# Reading a nanobody's grip on a NIPSNAP family protein

The target is a NIPSNAP family protein from Nocardia, and the binder is a nanobody, a single antibody domain that makes contact mostly through three loops, CDR1, CDR2 and CDR3. Structures and outcomes here are all computed: each verdict is a forecast of how good the interface looks, and no experiment stands behind it.

Target: MITCVVEYVIDPAKIEAFEQFGRRWMELVQRHGGVHHGYFLPGEGASDKAMALFSFDSLSAYEQYRKLFGVDPDFIAADRIRDESGCVLRYDRTFMRPMLPDQD

Starting nanobody: QVQLQESGGGLVQTGGSLRLSCKASGRTFLLEVMAWSRQAPGKQREFVASIMFDGSKKYYSGSVKGRFTVSRDNAKETVYLQMNDLKPEDSAVYYCAASETYSREFSDDGDYYWGRGTQVTVSS

Predicted structure:
Amino acid sequence: MITCVVEYVIDPAKIEAFEQFGRRWMELVQRHGGVHHGYFLPGEGASDKAMALFSFDSLSAYEQYRKLFGVDPDFIAADRIRDESGCVLRYDRTFMRPMLPDQD
Amino acid sequence: QVQLQESGGGLVQTGGSLRLSCKASGRTFLLEVMAWSRQAPGKQREFVASIMFDGSKKYYSGSVKGRFTVSRDNAKETVYLQMNDLKPEDSAVYYCAASETYSREFSDDGDYYWGRGTQVTVSS
């Protein structure tokens, strides 16, 4: 199992659009063979930082999942939320080995 | 990591067209953005166009907007730059660039993979 850690820089003025973006992506990951661990939004401290974590069985499974990007209408619609609102200024992805309490 | 190979450069007359290609190879699932930059003799490298690796969003510099189109072939991990209505000031070495970072705007100061460039020459 591999976990993708996404670190966002967001526009705080557009937090509601970012929340809509996150809800759509959590659904898409879950529908397409992944496990989403949630979005983490600004609470205290920096107002422009957010994170998301999701897992796939392997990098190969993630690569197959990425083939839907820009093709599947639901993925296109999710990306449109980001692109039209401008809620995401940048992000980076890091692929990590999970160390979870109850691993299979 | 990721390697980029440009092709399609050459000599063309003013008003003509060229299509550049950039093939990405290696661990391409790391990529979020691919871009084209250019550098004319004696000038700084400048941004031309960018596209999300999934094809969802495109961005153009003001100097090429309406004349150039960036596109992506999902099956071949190849990005194209269709250049129409070419002008002598478009003459430059065109570089393909790629980033693992999504950014709303292209920035020269990010960490990028770079190709070796392809020469475009537009004659009067």

Residues are numbered sequentially along each chain as shown.

How does the starting design sit? It covers a target strand running from Leu89 to Phe95, together with neighboring helices that supply Leu59, Glu63, Arg66, Asp79, Arg82 and Asp83. From CDR1, the binder's Phe29 lies against target Leu59, Glu63 and Phe95, while Glu32 forms a salt bridge with target Arg66 and Arg93. From CDR2, Asp54 and Lys57 reach the helix side. From CDR3, Tyr102 and Arg104 pair backbone to backbone with target Tyr91 and Leu89. The target surface is therefore mixed: rich in arginine, but with greasy patches and some acids.

Each round substitutes one or more binder residues in the best design so far, the baseline. Try to answer each question before reading on.

## CDR1 and CDR3 along the target strand

What happens when two loops change together, with Leu31→Ser/Tyr102→Val? In the baseline, Leu31 gives a backbone hydrogen bond to target Arg66. Tyr102 lies against Arg82, Val88, Arg90 and Tyr91, and also pairs with Tyr91 through the backbone.

Prediction: the pair is expected to reduce affinity strongly, and the baseline stands. The model finds no placement it can trust, so there are no new contacts to read. One plausible reason is that valine is much smaller than tyrosine and has no aromatic ring, but the two substitutions cannot be separated here.

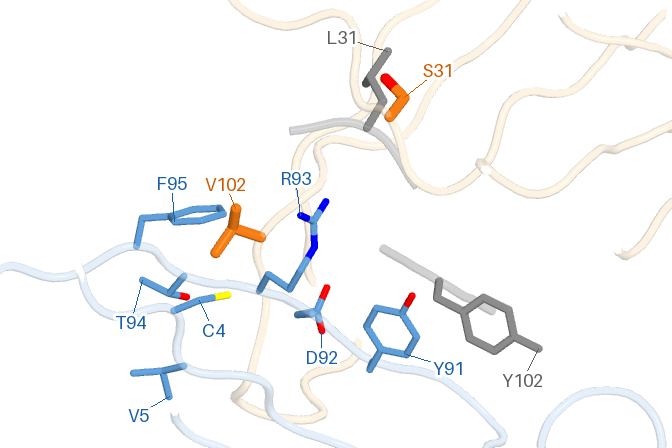
Tyr102→Val and Leu31→Ser laid onto the earlier design's pose, near target Tyr91, Asp92 and Arg93, with old side chains gray, new ones orange and target residues blue. These views use one predicted model apiece and draw its polar contacts as dashes; the text follows the consensus of the predictions, so the two can differ.

How much does a single charge matter? The next round is Glu32→Gln, nearly the same shape without the negative charge. Glu32 bridges target Arg66 and Arg93, hydrogen-bonds to Tyr91, and rests on Tyr91 and Arg93.

Prediction: this one substitution is predicted to impair binding badly, so Glu32 stays. Gln32 keeps its hydrogen bond and contact with Tyr91, but the salt bridge is gone, and so is the contact with Arg93. The likely reason is the lost charge, since a neutral side chain cannot form a salt bridge with two arginines.

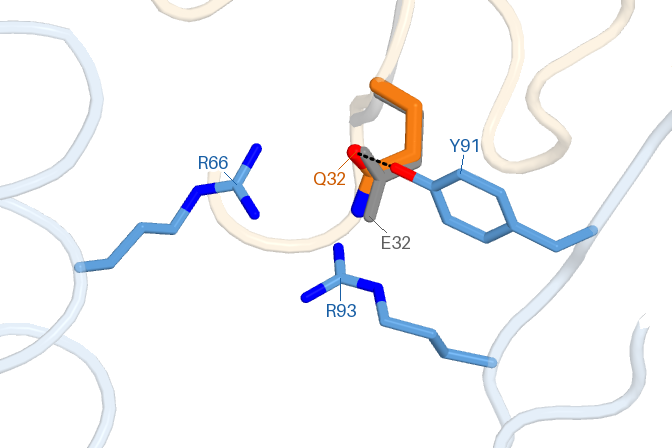
Glu32→Gln beside target Arg66, Tyr91 and Arg93.

Does one hydroxyl group count? Tyr102→Phe removes only that from a residue lying against target Arg82, Val88, Arg90 and Tyr91.

Prediction: the variant is predicted to bind worse, and Tyr102 is kept. Yet Phe102 shows the same contacts as before, including the backbone pairing with Tyr91, so the contacts do not explain the drop. The lost hydroxyl, a polar group in a polar neighborhood, is the natural suspect.

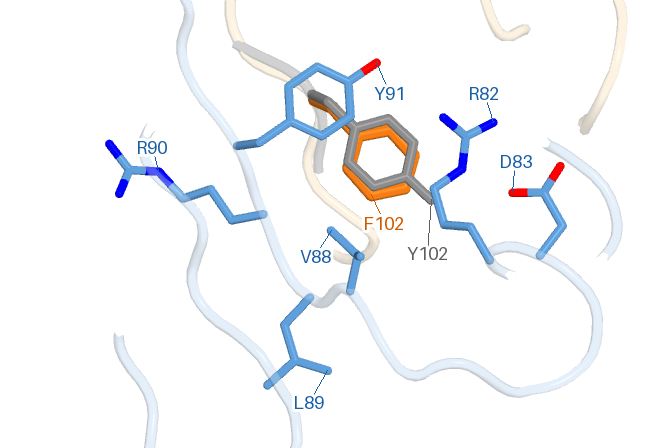
Tyr102→Phe near target Arg82, Val88, Arg90 and Tyr91.

What if the charge at position 32 is reversed? This round is Glu32→Lys/Ser103→Ile. Glu32 has the salt bridge already described, while Ser103 only grazes target Leu89 and Arg90.

Prediction: the double variant is expected to hurt, and by a wide margin; neither substitution is carried forward. Again no reliable arrangement emerges. Lysine would bring positive charge toward Arg66 and Arg93, which probably repels, though the share owed to Ile103 is unknown.

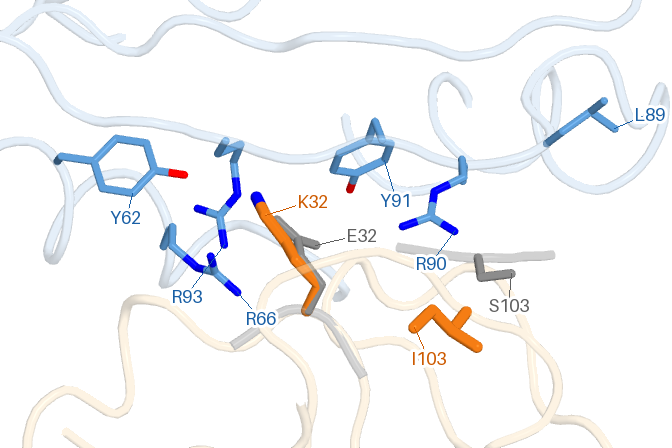
Glu32→Lys and Ser103→Ile laid onto the earlier design's pose, near target Arg66, Leu89, Arg90 and Arg93.

Would a bigger greasy side chain suit a greasy neighbor? In Leu30→Phe, the old residue lies against target Phe95 and gives a backbone hydrogen bond to Arg93.

Prediction: predicted binding is reduced, and Leu30 remains. Phe30 itself keeps both contacts. The losses fall on its neighbor Phe29, which gives up its own backbone hydrogen bond to Arg93 and its contact with Phe95. The bulkier ring may be displacing that neighbor.

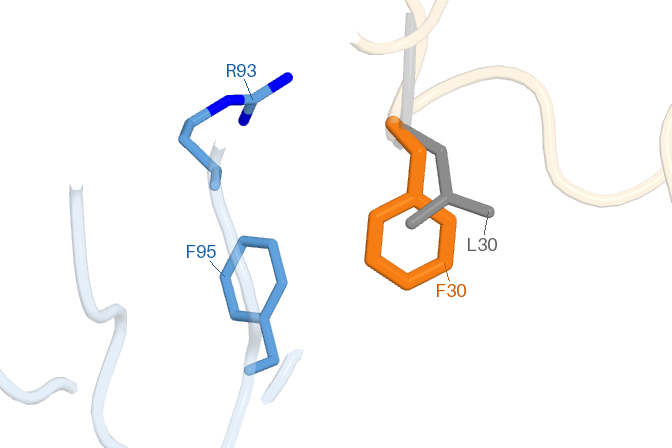
Leu30→Phe near target Arg93 and Phe95.

Can four substitutions be read at once? Consider Phe29→Leu/Met52→Ala/Glu100→Ser/Arg104→Lys. Phe29 touches Leu59, Glu63 and Phe95 and makes backbone hydrogen bonds to Arg66 and Arg93. Met52 has no steady contact, and Glu100 just brushes Arg93. Arg104 lies against Gly86 and Leu89, pairs with Leu89 through the backbone, and hydrogen-bonds through its side chain to the backbone of Asp83.

Prediction: the set is predicted to bind worse, and the baseline is unchanged. Leu29 gains Tyr62 but loses Phe95. Lys104 loses Asp83 and Gly86 and comes close to target Lys14, a like charge. Ala52 still has no steady contact, and Ser100 grazes Asp92 instead. Elsewhere, Leu30 loses its backbone hydrogen bond and Glu32 its resting contact with Arg93, while Lys57 gains a salt bridge with Asp83. The losses may outweigh that gain, but no single substitution can be blamed.

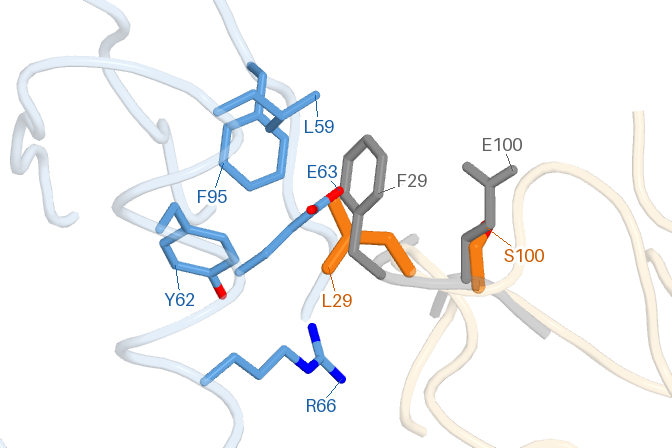
Phe29→Leu and Glu100→Ser near target Leu59, Tyr62, Glu63 and Phe95.

Position 31 works through its backbone, so does its side chain matter? Leu31→Tyr tests a large aromatic where leucine's backbone holds target Arg66.

Prediction: the substitution is expected to reduce affinity, and Leu31 is retained. Tyr31 only skims Arg66 and Arg93, and its backbone hydrogen bond disappears. Phe29 also loses Leu59, Phe95 and its hydrogen bond to Arg93, although Phe53 now rests on Arg66. Tyrosine's bulk probably disturbs this part of the loop.

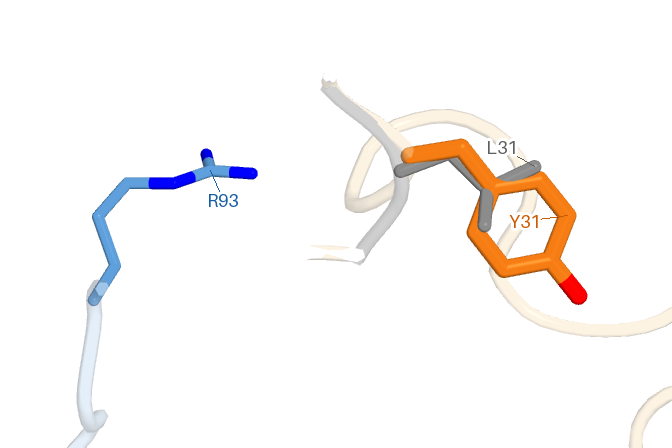
Leu31→Tyr near target Arg93.

What if position 32 becomes greasy while position 104 keeps its charge? The round is Glu32→Leu/Arg104→Lys. Glu32 holds the two target arginines; Arg104 reaches the backbone of Asp83 and lies along Gly86 and Leu89.

Prediction: the pair is expected to hurt severely, and both old residues stay. The modelled complex is too uncertain to supply new contacts. Leucine has no charge to offer the arginines, which is a likely part of the problem, but lysine's part is not isolated.

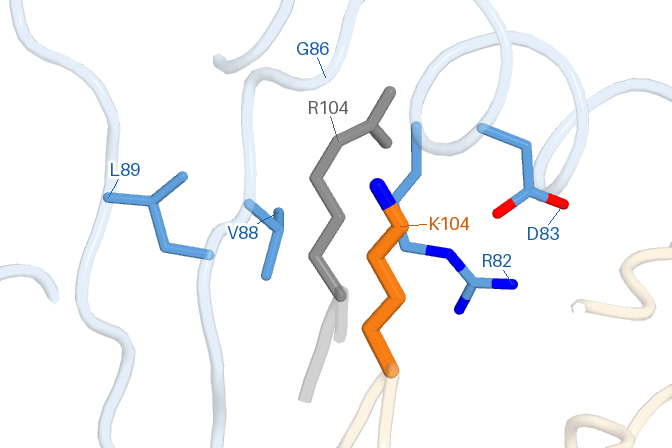
Arg104→Lys laid onto the earlier design's pose, near target Asp83, Gly86 and Leu89.

## CDR2 near Phe69, and CDR1 again

Can removing a side chain change the balance? In Asp54→Gly, the old aspartate lies against target Phe69 but sits close to Asp79, which is also negative.

Prediction: binding is predicted to improve, and Gly54 joins the baseline. Glycine merely grazes Asp79 and Arg82. Elsewhere, the side chain of Asn74 now hydrogen-bonds to the backbone of Phe69 and Tyr102 reaches Leu89, while Arg104 comes near Lys14, a less welcome neighbor. Relief from the clash of like charges is a reasonable explanation.

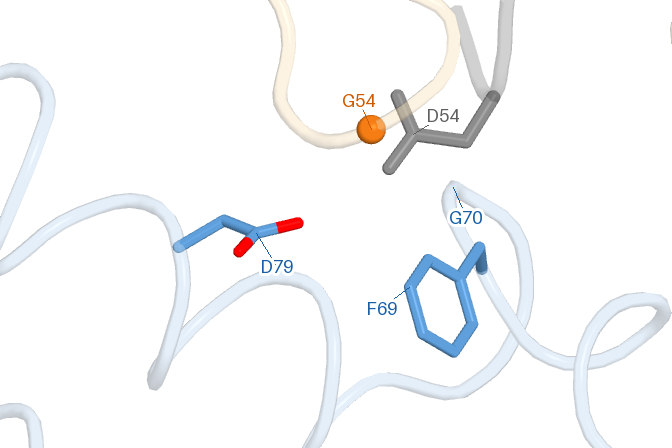
Asp54→Gly near target Phe69, Gly70 and Asp79.

How much does the large aromatic at position 29 contribute? Phe29→Thr replaces it with something small and polar. In the new baseline, Phe29 lies against Leu59, Tyr62, Glu63 and Phe95, with a backbone hydrogen bond to Arg93.

Prediction: the variant is predicted to bind much worse, so Phe29 stays. Thr29 still touches Tyr62 and Glu63, and hydrogen-bonds to Glu63, but Leu59, Phe95 and the bond to Arg93 are lost. So are Asn74's hydrogen bond to Phe69 and Tyr102's contact with Leu89. Threonine probably offers too little greasy surface here.

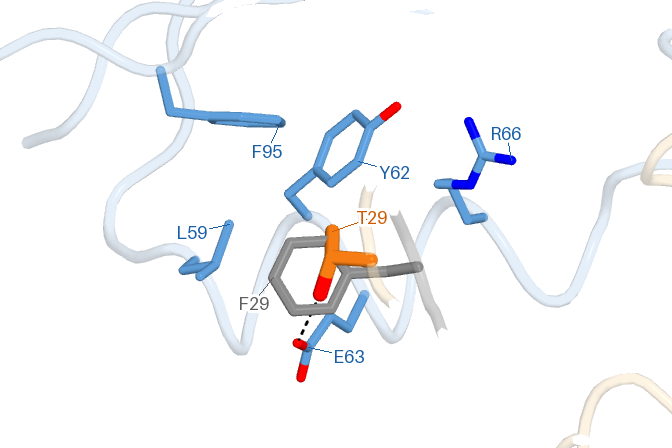
Phe29→Thr near target Leu59, Tyr62, Glu63 and Phe95.

Is arginine any different from lysine at position 32? This round is Glu32→Arg/Gly55→Pro. Glu32 keeps its salt bridge, and Gly55 gives a backbone hydrogen bond to target Asp79.

Prediction: a large loss of affinity is expected, and the baseline holds. No dependable pose is available to show why. Placing a positive charge beside Arg66 and Arg93 is a likely cause, and proline, which lacks the usual backbone NH, may add to it.

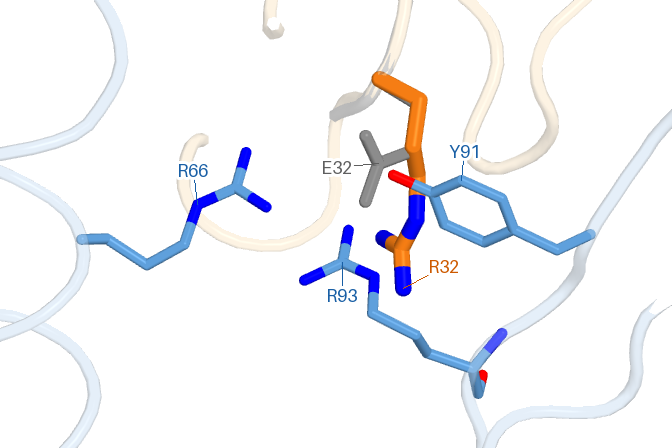
Glu32→Arg laid onto the earlier design's pose, near target Arg66, Tyr91 and Arg93.

## CDR2 across Arg66 and Phe69

What do two small additions do? Phe53→Tyr/Ser56→Thr adds a hydroxyl to one residue and a methyl to the other. Phe53 only grazes Arg66, Phe69 and Gly70, and Ser56 only grazes Asp83.

Prediction: the pair is expected to enhance affinity, and both substitutions are carried forward. Tyr53 now rests firmly on Arg66 and Phe69, and Thr56 brushes Ile76 as well as Asp83. Tyr102 gains a hydrogen bond to Arg82 but lets go of Leu89. An aromatic ring with a polar group suits an arginine beside a phenylalanine, though the credit is shared.

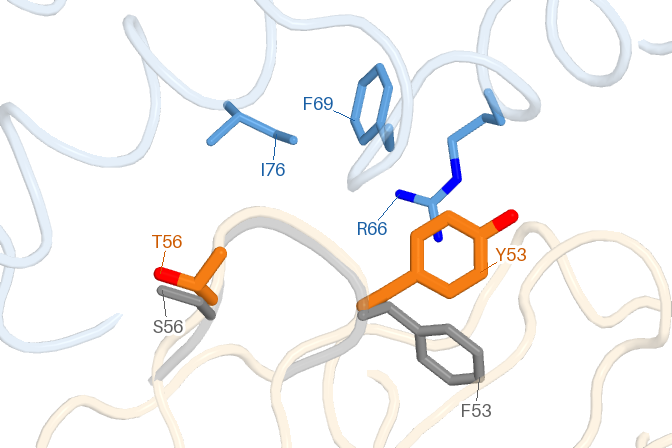
Phe53→Tyr and Ser56→Thr near target Arg66, Phe69 and Ile76.

Could the greasy contact move two positions along? Tyr53→Ser/Gly55→Ile shrinks one residue and enlarges another. Tyr53 lies on Arg66 and Phe69; Gly55 holds Asp79 through its backbone.

Prediction: predicted binding is reduced, and Tyr53 and Gly55 remain. Ser53 makes only glancing contact with Arg66, Phe69, Gly70 and Tyr91. Ile55 rests on Gly70 but loses the bond to Asp79, and Thr56 gains a hydrogen bond to Asp83. Serine likely cannot replace the aromatic surface, but the effects are not separated.

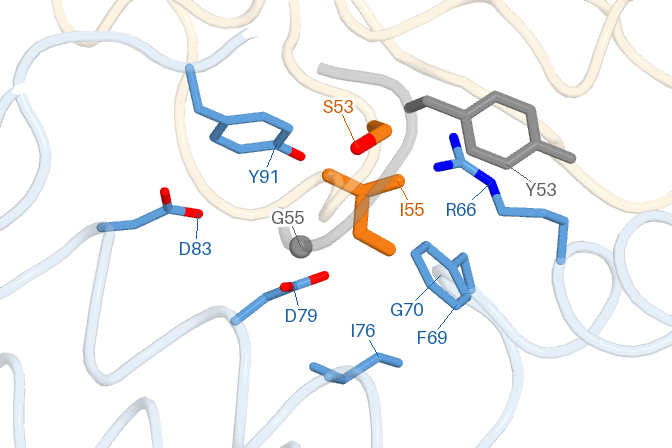
Tyr53→Ser and Gly55→Ile near target Arg66, Phe69, Gly70 and Asp79.

## The loops together, and their edges

Can residues with little contact matter? The round is Leu31→Ile/Lys58→Thr/Ser107→Arg/Gly110→Leu. Leu31 gives its backbone hydrogen bond to Arg66; the other three have no steady contact with the target.

Prediction: the set is predicted to bind better, and all four substitutions enter the baseline. Ile31 keeps the hydrogen bond, Thr58 and Leu110 still touch nothing steadily, and Arg107 lands near Arg90, a like charge that should not help. The contacts do not explain the gain.

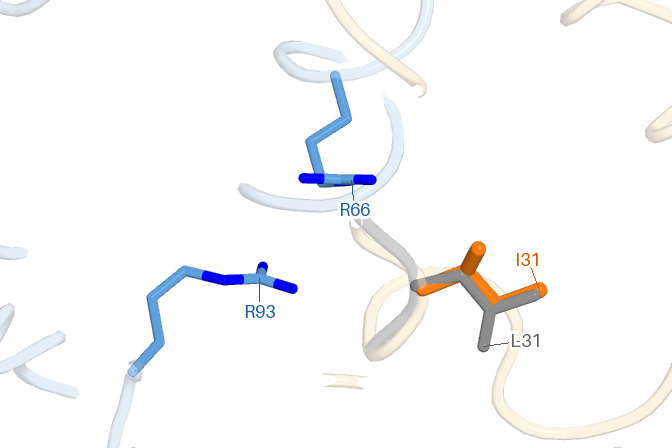
Leu31→Ile near target Arg66 and Arg93.

Do earlier lessons hold in an improved design? Try Glu32→Gln/Gly55→Trp/Tyr102→Phe/Arg107→Asn. Glu32 bridges Arg66 and Arg93, Gly55 bonds to Asp79, Tyr102 now hydrogen-bonds to Arg82, and Arg107 sits near Arg90.

Prediction: the combination is expected to hurt badly, and none of it is kept. Gln32 loses the salt bridge, Trp55 only skims Phe69, Phe102 loses the bond to Arg82, and Asn107 has no steady contact. Tyr53 trades its side-chain hydrogen bond to the backbone of Arg66 for a backbone one to Arg82, and Phe29 gains a backbone bond to Arg66. The missing charge at 32 is a likely contributor, since that substitution alone was also predicted to be very harmful.

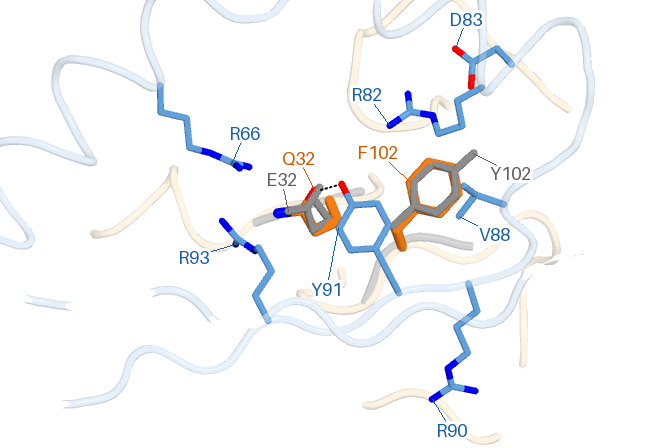
Tyr102→Phe and Glu32→Gln near target Arg66, Arg82, Tyr91 and Arg93.

Can charge be spread more widely? Ile31→Glu/Gly54→Arg/Glu100→Arg/Tyr102→Glu adds two acids and two bases. Ile31 and Gly54 give backbone hydrogen bonds to Arg66 and Arg82, Glu100 grazes Arg93, and Tyr102 lies across Arg82, Val88, Arg90 and Tyr91.

Prediction: the set is predicted to impair binding severely, and the baseline is untouched. With no trustworthy pose, the individual effects stay hidden. Losing the aromatic ring at 102 is one plausible cause.

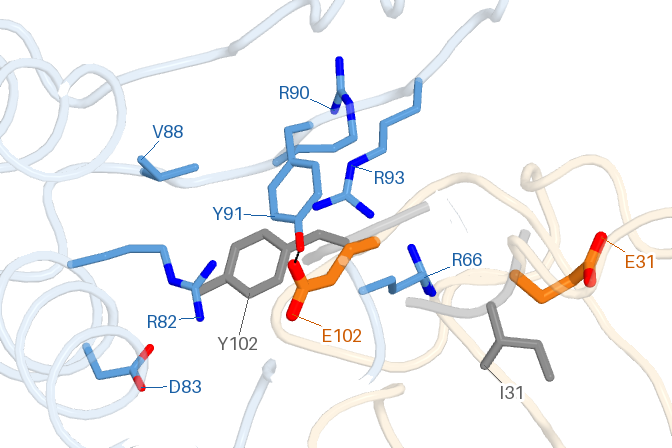
Tyr102→Glu and Ile31→Glu laid onto the earlier design's pose, near target Arg66, Arg82, Arg90 and Tyr91.

Does Lys57 need its charge? In Lys57→Ser/Phe106→Tyr, the lysine skims target Asp83, while Phe106 has no steady contact.

Prediction: predicted binding is essentially unchanged, and the baseline keeps Lys57 and Phe106. Ser57 hydrogen-bonds to Asp83, and Tyr106 still lacks steady contact. Arg104 shifts its side-chain hydrogen bond from the backbone of Gly86 to that of Asp83 and moves away from Lys14. A small polar residue seems able to stand in for lysine beside this acid.

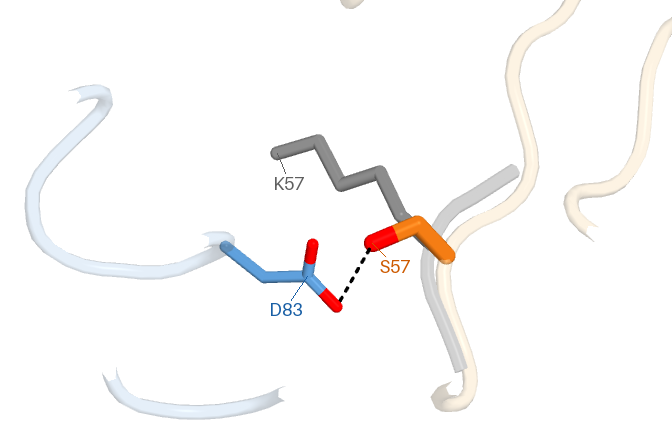
Lys57→Ser near target Asp83.

## The best design as a whole

The overall best is the baseline that entered that round. It differs from the start by Leu31→Ile, Phe53→Tyr, Asp54→Gly, Ser56→Thr, Lys58→Thr, Ser107→Arg and Gly110→Leu, and is predicted to bind much better than the start.

Best design: QVQLQESGGGLVQTGGSLRLSCKASGRTFLIEVMAWSRQAPGKQREFVASIMYGGTKTYYSGSVKGRFTVSRDNAKETVYLQMNDLKPEDSAVYYCAASETYSREFRDDLDYYWGRGTQVTVSS

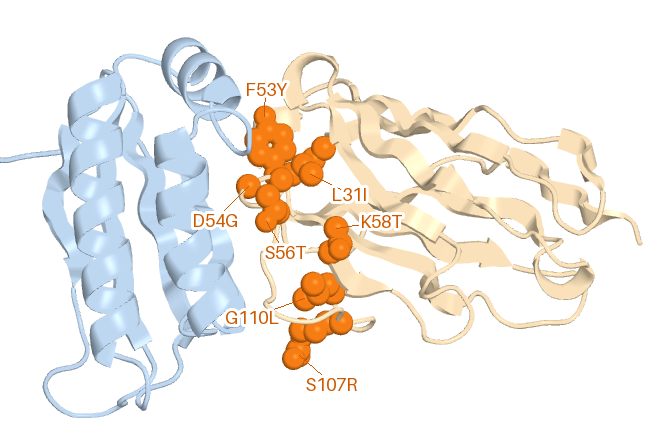
The whole final complex, with the target pale blue, the binder pale orange, and the side chains that differ from the start shown as orange spheres.

## What this target wants from a binder

The predictions favor a negative charge at binder position 32, facing target Arg66 and Arg93. Glutamine alone is forecast to do much worse, and lysine, leucine and arginine fare just as poorly in combinations. Position 29 favors a large aromatic against Leu59, Tyr62, Glu63 and Phe95: threonine alone looks very poor, while leucine was seen only in a losing group. At 30, leucine is favored over phenylalanine. At 31, leucine or isoleucine is compatible with the backbone bond to Arg66, and tyrosine is not favored.

At 102, tyrosine is favored near Arg82, Val88, Arg90 and Tyr91; even phenylalanine is forecast to be weaker. Arginine at 104 is the safer choice, though lysine was never tested alone.

In CDR2, glycine at 54 is favored over aspartate, which sits near Asp79. Tyrosine at 53 suits Arg66 and Phe69, with its credit shared with Thr56. Glycine at 55 is worth keeping for its bond to Asp79, since proline, isoleucine and tryptophan all appear in losing combinations, none of them alone. Position 57 looks tolerant.

What should be avoided? Chiefly, positive charge facing Arg66 and Arg93, negative charge beside Asp79, and extra bulk at 30 or 31. The gain that came with the changes at 31, 58, 107 and 110 remains unexplained, so it is better treated as an observation than as a rule.